Binder design against a DUF1311 domain-containing protein

The target is a DUF1311 domain-containing protein from Gammaproteobacteria.

Target sequence: MAGHMCVTQKNKIADEQLNTEYKKAIKRTEEEETALRQNWPNTELVSLFRSSQRAWLKFRDVECEFIGISSTPSPWQGVQVEECKLRMTIERTEYFKSVHSG

Starting minibinder sequence: QSPLSAYNRAQTFSDPKELLAFIDRQLAELEREPPAASPRAARERALLRRLLREIRAKVERFIAKGVTDLDNYQEAELFSDVDAQAAEFLRQ

Modelled complex:
């Protein structure tokens, strides 16, 4: 514990990075939607992408609470929950980078 | 065509003041519309009005806190409960 950036601070940094990559992914999705609307004018791709992010955020929070309780029901559950969120947040950020690379 | 069209447009704003202005324009437009053609159309209009008013209240709080660029967490706070209500309505 001592001598480490606490998991709360790591999560703050990871959340900021997630939002940065999310905003970039939005811009790429807007470009794709504009192109698709040339032939399919009712396309709603950006709104679907935003909705998927909201669903993922809810999933992350619930999944990490589940893992925290089921793995170590103890006073340290908060740290286990936050470490789970950190891992999932980093994975989602990397997913955004890979899905829209090109 | 659907109440989701206005809701989808609401999601495109990063500036909460612009979002608030859009919401107010949509609410004013709903007030001007002629009587609904069917009970389902009336329910759709009522749902959209409720969703817009819920988002509006949250957007005002973000503006009061000095937010000028909504992030994905703030978007989730604005729209996640609304997503569920819209999905349930569409399943009817």
């Amino acid at each position: 514990m001592a001598g480490h950036m606490c998991v709360t601070q790591k999560n703050k940094i990871a959340d900021e990075q997630l939002n940065t990559e999310y905003k970039k992914a939005i811009k790429r999705t807007e470009e794709e939607e504009t192109a698709l609307r040339q032939n399919w004018p009712n396309t709603e791709l950006v709104s679907l992408f935003r909705s998927s992010q909201r669903a993922w955020l809810k999933f992350r929070d619930v999944e990490c609470e589940f893992i925290g309780i089921s793995s170590t029901p103890s006073p340290w559950q908060g740290v286990q929950v936050e470490e789970c969120k950190l891992r999932m947040t980093i994975e989602r950020t990397e997913y955004f980078k890979s899905v829209h690379s090109g | 065509q659907s109440p989701l069209s206005a809701y989808n447009r609401a999601q495109t704003f990063s500036d909460p003041k612009e979002l608030l202005a859009f919401i107010d324009r949509q609410l004013a437009e709903l007030e001007r519309e002629p009587p609904a053609a069917s009970p389902r159309a009336a329910r759709e209009r009522a749902l959209l009005r409720r969703l817009l008013r819920e988002i509006r209240a949250k957007v005002e709080r973000f503006i009061a806190k000095g937010v000028t660029d909504l992030d994905n967490y703030q978007e989730a706070e604005l729209f996640s409960d609304v997503d569920a209500q819209a999905a349930e309505f569409l399943r009817q």

All structures and binding effects here are computational predictions, with no experimental measurements behind them.

The first variant combines N72F, Y73K and A84E in binder helix 4, and is computed to be favorable. Asn72 hydrogen-bonded to target Asn19 and Gln53 and touched Tyr22. Phe72 keeps the backbone bond to Asn19 and spreads across target Asp15, Leu18, Asn19, Tyr22, Gln53 and Leu57, a partly hydrophobic patch that plausibly suits a ring. Lys73 replaces tyrosine's contacts with target Asp15, Leu57 and Arg60 with a salt bridge to Asp15, while Glu84 just reaches target Lys58. The credit cannot be divided, and all three swaps enter the parent, the best design so far.

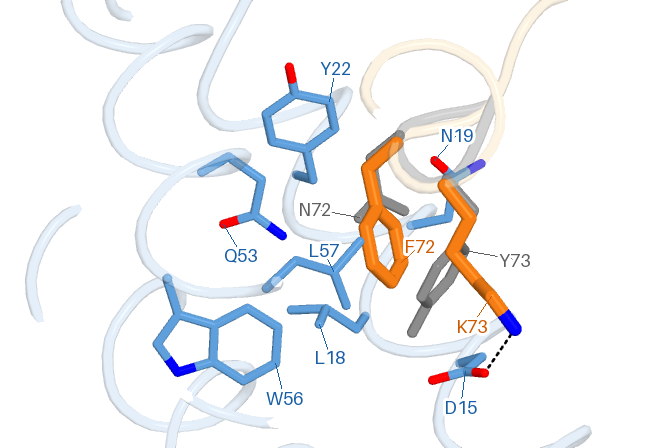
N72F and Y73K near target Asp15, Tyr22 and Leu57, with old side chains gray, new ones orange and target residues blue. These views use one predicted model apiece and draw its polar contacts as dashes; a bond that most other predictions lack is treated as absent in the text.

D71S, in the binder loop before helix 4, is computed to be neutral. Asp71 rested against target Asn19, which serine only grazes, and binder Phe72 loses touch with target Asp15. These contacts seem to matter little, and the parent keeps Asp71.

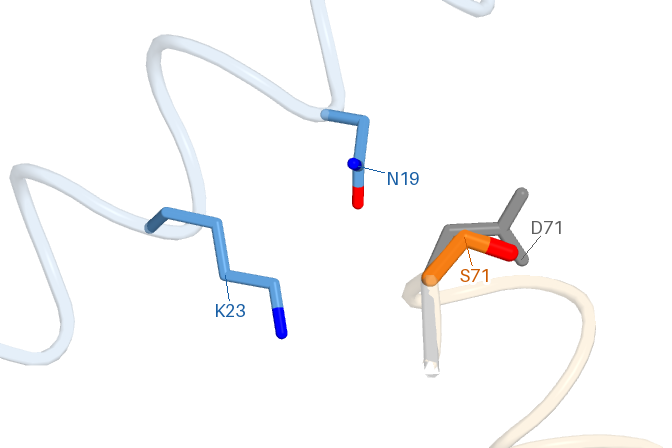
D71S beside target Asn19 and Lys23.

Together, F72I, S80D and E84A are computed to be unfavorable. Ile72 still meets target Tyr22, Gln53 and Leu57, but covers less of the patch, and Ala84 cannot reach target Lys58. Binder Asp80 and Glu75 both gain salt bridges to target Arg54. These apparently fail to offset the losses, though no single swap can be blamed.

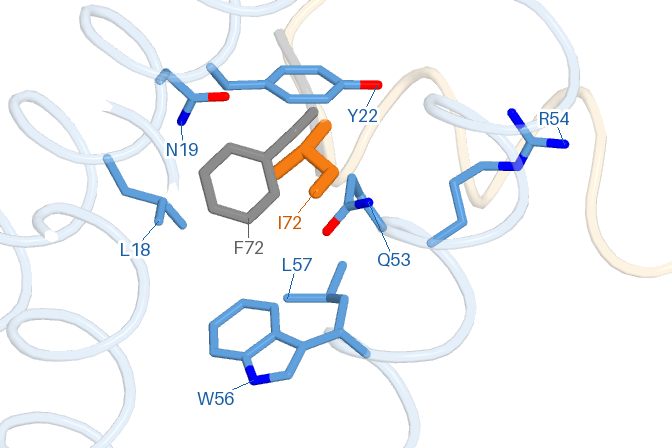
F72I among target Leu18, Tyr22, Gln53 and Leu57.

A76R, in helix 4, is computed to be unfavorable. The small alanine sat against target Arg54, whereas arginine lies along target Leu57 and Lys58 and pairs with Asp61. Bulk and positive charge beside the target's basic residues may cost more than the salt bridge returns.

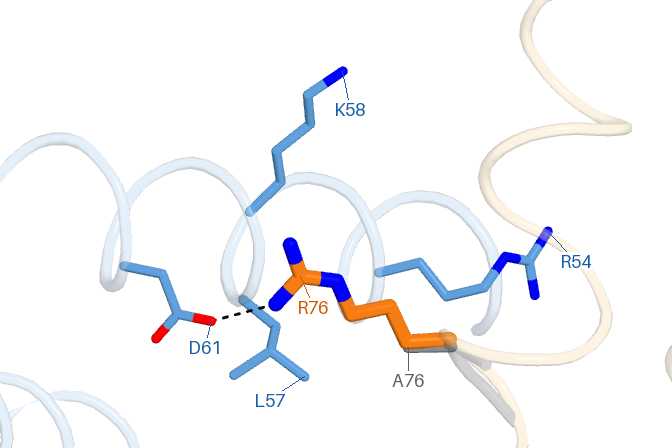
A76R near target Arg54, Leu57, Lys58 and Asp61.

In binder helix 1, Q11L is computed to make no real difference. Leucine keeps the backbone hydrogen bond to target Arg50 and trades glutamine's bond to Arg54 for contact with Ser47 and Arg54. The exchange looks even, so Gln11 stays.

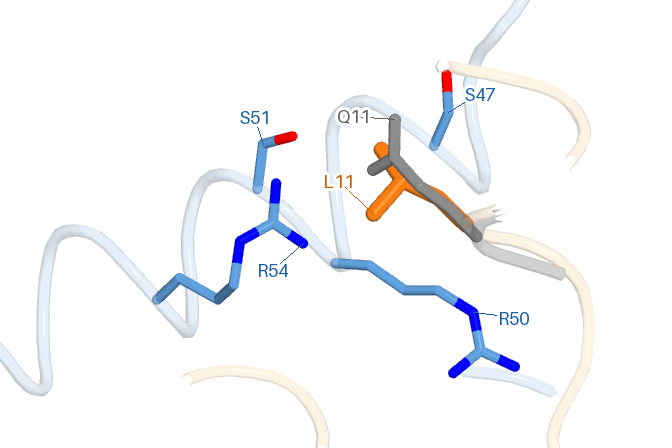
Q11L beside target Ser47, Arg50 and Arg54.

At the same position, Q11S is computed to be favorable. Serine gives up glutamine's hydrogen bonds and only brushes target Ser47, Arg50 and Arg54. Nearby, however, binder Asn8 gains a hydrogen bond to target Glu44, and binder Thr12 meets target Val46. A side chain smaller than glutamine or leucine may let helix 1 settle better. Ser11 joins the parent.

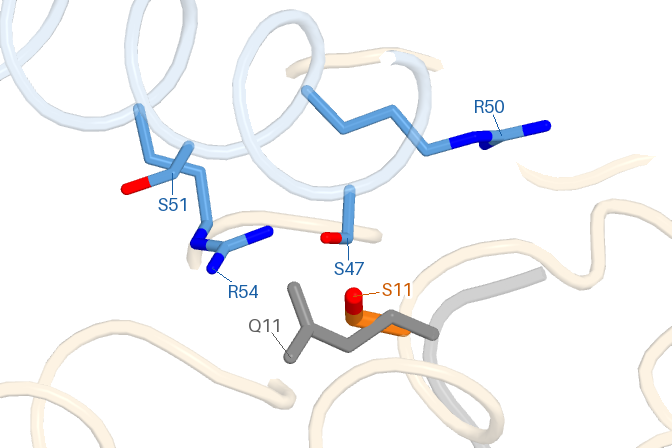
Q11S beside target Ser47, Arg50 and Arg54.

F72Q is computed to be strongly unfavorable. Glutamine still touches target Leu18, Asn19, Tyr22 and Leu57, and adds hydrogen bonds to Gln53 and the backbone of Asp15. Because this swap comes alone, it shows that Phe72 matters in the model, probably because polar bonds cannot replace the burial of a broad hydrophobic ring.

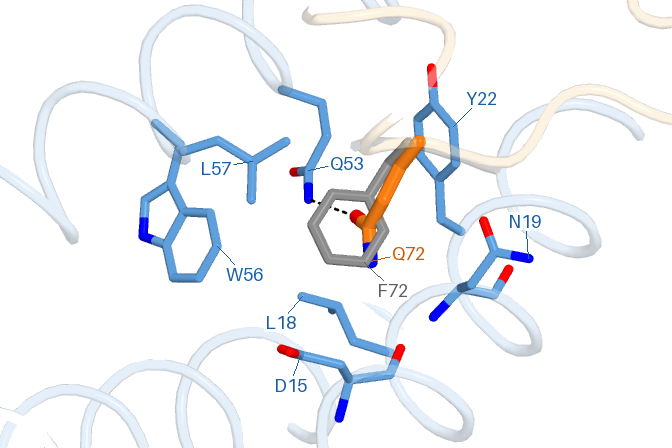
F72Q among target Asp15, Leu18, Tyr22, Gln53 and Leu57.

The loop swap D69Q is computed to be unfavorable. Asp69 formed a salt bridge with target Lys23, and neutral glutamine finds no lasting partner. Binder Ser11 gains a backbone bond to target Arg50, but helix 1 loses contacts with target Glu44, Val46 and Ser47.

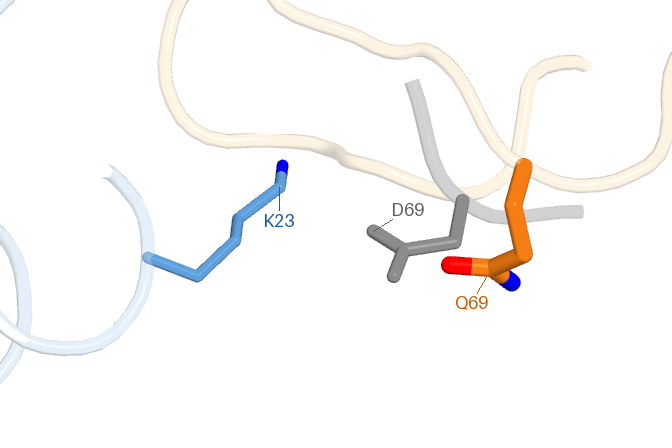
D69Q near target Lys23.

D69S is also computed to be unfavorable. Serine hardly reaches target Lys23, and the other contacts hold. Since both a longer and a shorter neutral residue fall behind, the likely requirement is aspartate's negative charge.

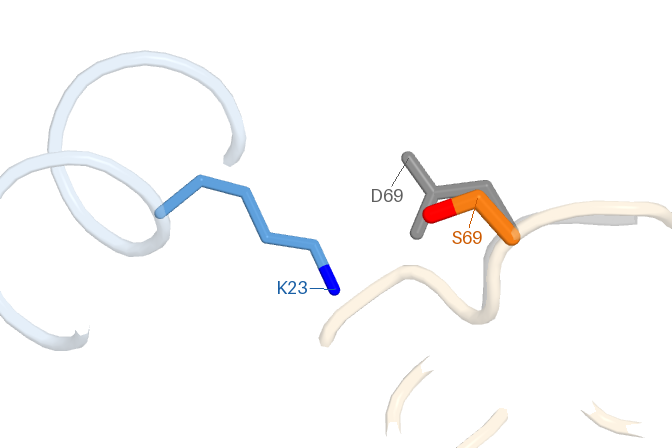
D69S near target Lys23.

The combination of S5D, F72A, E75Q and D83R is computed to be strongly unfavorable. No reliable bound arrangement emerges, so only the old contacts can be read. Binder Ser5 hydrogen-bonded to target Glu44, Phe72 covered its patch, Glu75 engaged target Tyr22 and Arg50, and Asp83 paired with target Arg54. Removing the ring and acidic groups while risking like-charge repulsion could all contribute.

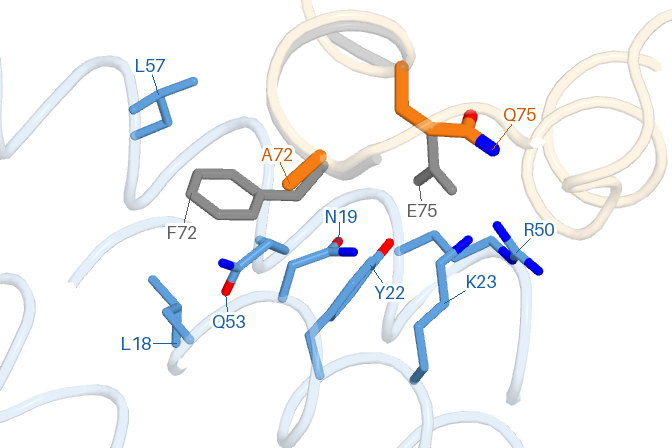
F72A and E75Q near target Tyr22, Arg50 and Leu57, with the variant laid onto the parent's pose.

For S5E, Y7V and D69K together, the effect is computed to be strongly unfavorable. Glu5 puts negative charge beside target Glu44, where serine made a hydrogen bond. Val7 loses tyrosine's light touch on target Arg54, and Lys69 forfeits the salt bridge to target Lys23. Helix 1 also exchanges contacts at target Glu44 and Val46 for bonds to Ser47 and Arg50. Mismatched charge is a plausible cause, although the swaps are not separated.

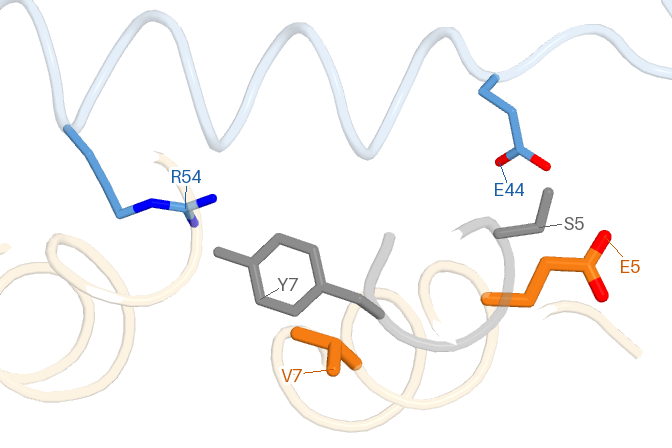
S5E and Y7V with target Glu44 and Arg54.

A46E, in binder helix 3, is computed to be neutral. Neither residue engages the target, and the parent keeps alanine.

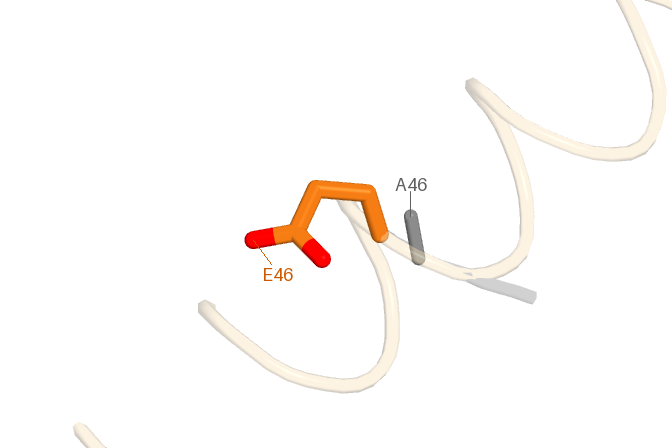
A46E, with no target residue close enough to draw.

S14D, in the loop after helix 1, is computed to be favorable. Serine hydrogen-bonded to target Lys23 and Arg50, and aspartate forms salt bridges with both, although binder Asn8 slips off target Ser47. An acid seems well matched to these positive neighbors, and Asp14 is carried forward.

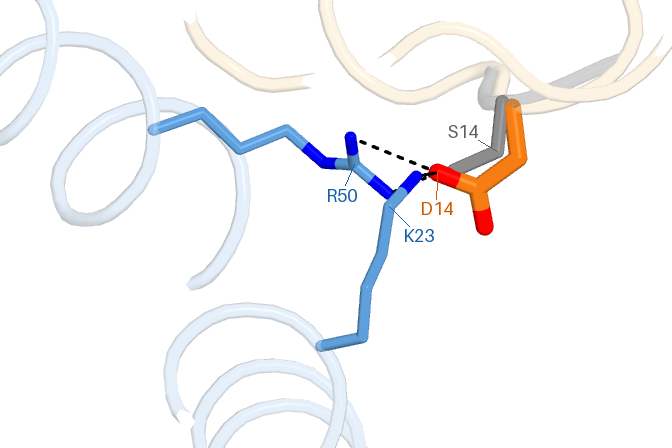
S14D with target Lys23 and Arg50.

As a group, E31D, I55V, F62L and A86V are computed to be favorable. They lie in binder helices 2, 3 and 4, and none holds a target contact before or after. Elsewhere, binder Asn8 returns to target Ser47 and Glu84 forms a salt bridge with target Lys58. A small adjustment of the binder's fold could be responsible. All four enter the parent.

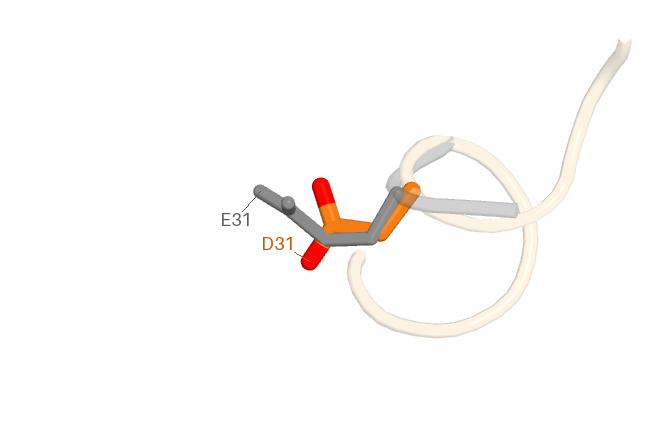
E31D, with no target residue near enough to show.

Y7E, in helix 1, is computed to be unfavorable. Tyrosine only skimmed target Arg54, and glutamate finds no partner. Binder Glu75 gains a salt bridge to Arg54, but Ser5 and Asn8 lose their hydrogen bonds to target Glu44. Tyr7 may therefore help position its helix.

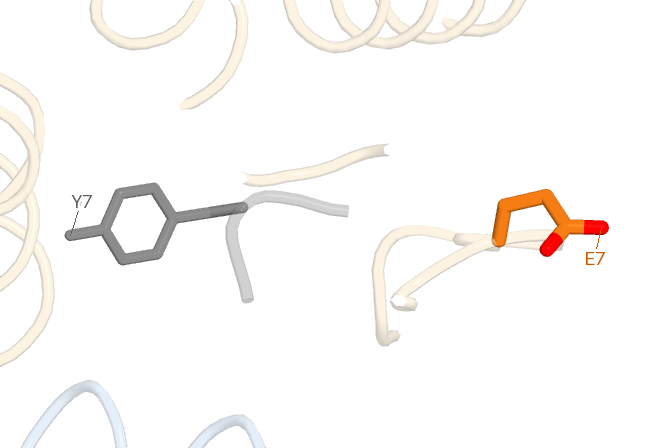
Y7E, with the old binder laid onto the new pose and no target residue close enough to draw.

V82A, in helix 4, is computed to be favorable and joins the parent. Neither side chain engages the target, so the contacts do not explain the gain.

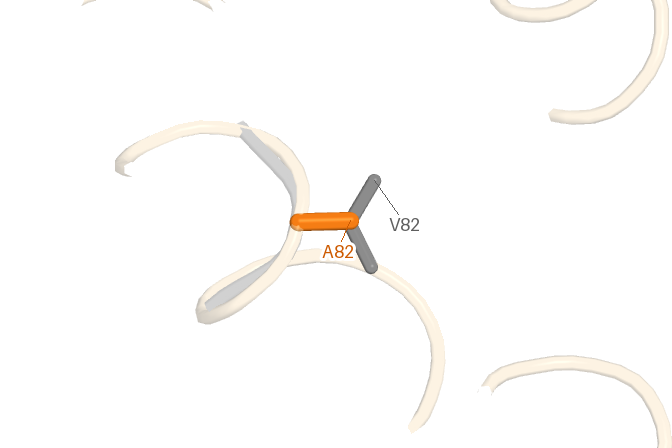
V82A, with no target residue within drawing range.

Made together, T12V, D14N, D71Y and K73M are computed to be unfavorable. Val12 preserves threonine's contacts with target Val46, Ser47 and Arg50. Asn14 still meets target Lys23 and Arg50, but without salt bridges. Tyr71 adds backbone bonds to target Asp15 and Glu16, while Met73 lies against Asp15 and Leu57 instead of pairing with Asp15. Binder Phe72 also leaves target Gln53. The lost charge pairs may outweigh the added contact.

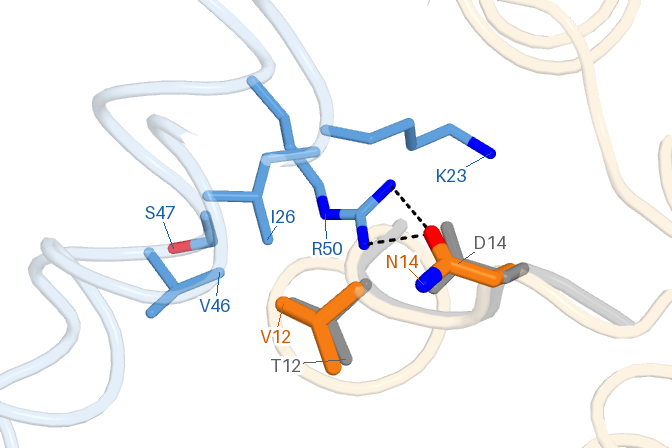
T12V and D14N near target Lys23, Val46, Ser47 and Arg50.

The loop swap L70D is computed to be unfavorable. Aspartate keeps leucine's backbone bond to target Lys23 and adds a salt bridge, but binder Asp69 loses its own bridge to that lysine. Binder Phe72 leaves target Gln53, and Glu75 shifts from lying against target Tyr22 toward Arg50 and Arg54. The new acid appears to compete for a lysine that already has partners.

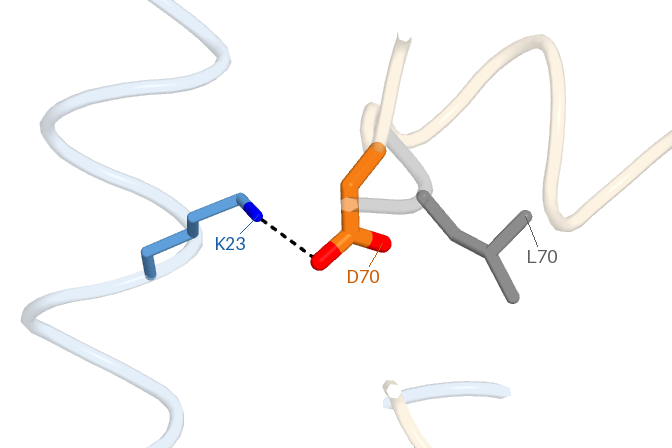
L70D beside target Lys23.

The best design overall is the parent completed by V82A. It carries Q11S, S14D, E31D, I55V, F62L, N72F, Y73K, V82A, A84E and A86V, and is computed to be far more favorable than the start, with a confidently predicted interface.

Final sequence: QSPLSAYNRASTFDDPKELLAFIDRQLAELDREPPAASPRAARERALLRRLLREVRAKVERLIAKGVTDLDFKQEAELFSDADEQVAEFLRQ

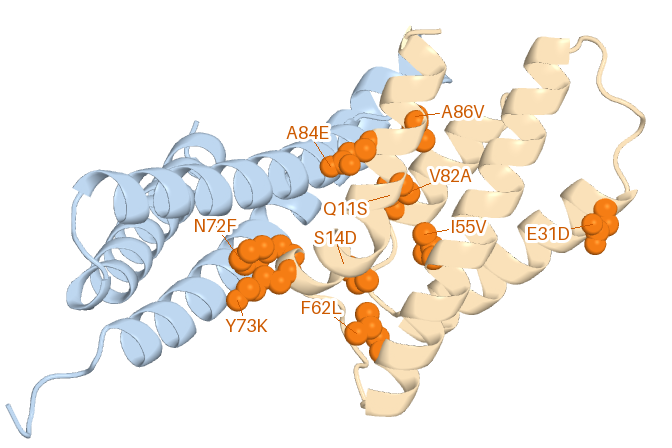
The final complex, with the target pale blue, the binder pale orange and side chains that differ from the start as orange spheres.

The predictions favor an aromatic ring at binder position 72, covering the target patch around Leu18, Tyr22 and Leu57, with matched charges around it. Binder Asp14 and Asp69 pair with target Lys23, and Asp14 also with Arg50. Less directly tested are the pairings of binder Glu75 with target Arg50, Asp83 with Arg54, Glu84 with Lys58 and Lys73 with Asp15, along with Phe79 resting against Arg54. In helix 1, the predictions favor a small residue at 11 and keeping Tyr7, with neutral polar Ser5 and Asn8 bonding to target Glu44 and Thr12 lying against target Val46, Ser47 and Arg50.

They disfavor glutamine in place of the ring at 72, loss of the acid at 69, an extra acid at 7 or 70, and arginine at 76. An acid facing target Glu44 is also suspect, though tried only in combination. A new salt bridge is most promising where it leaves the existing contacts largely intact.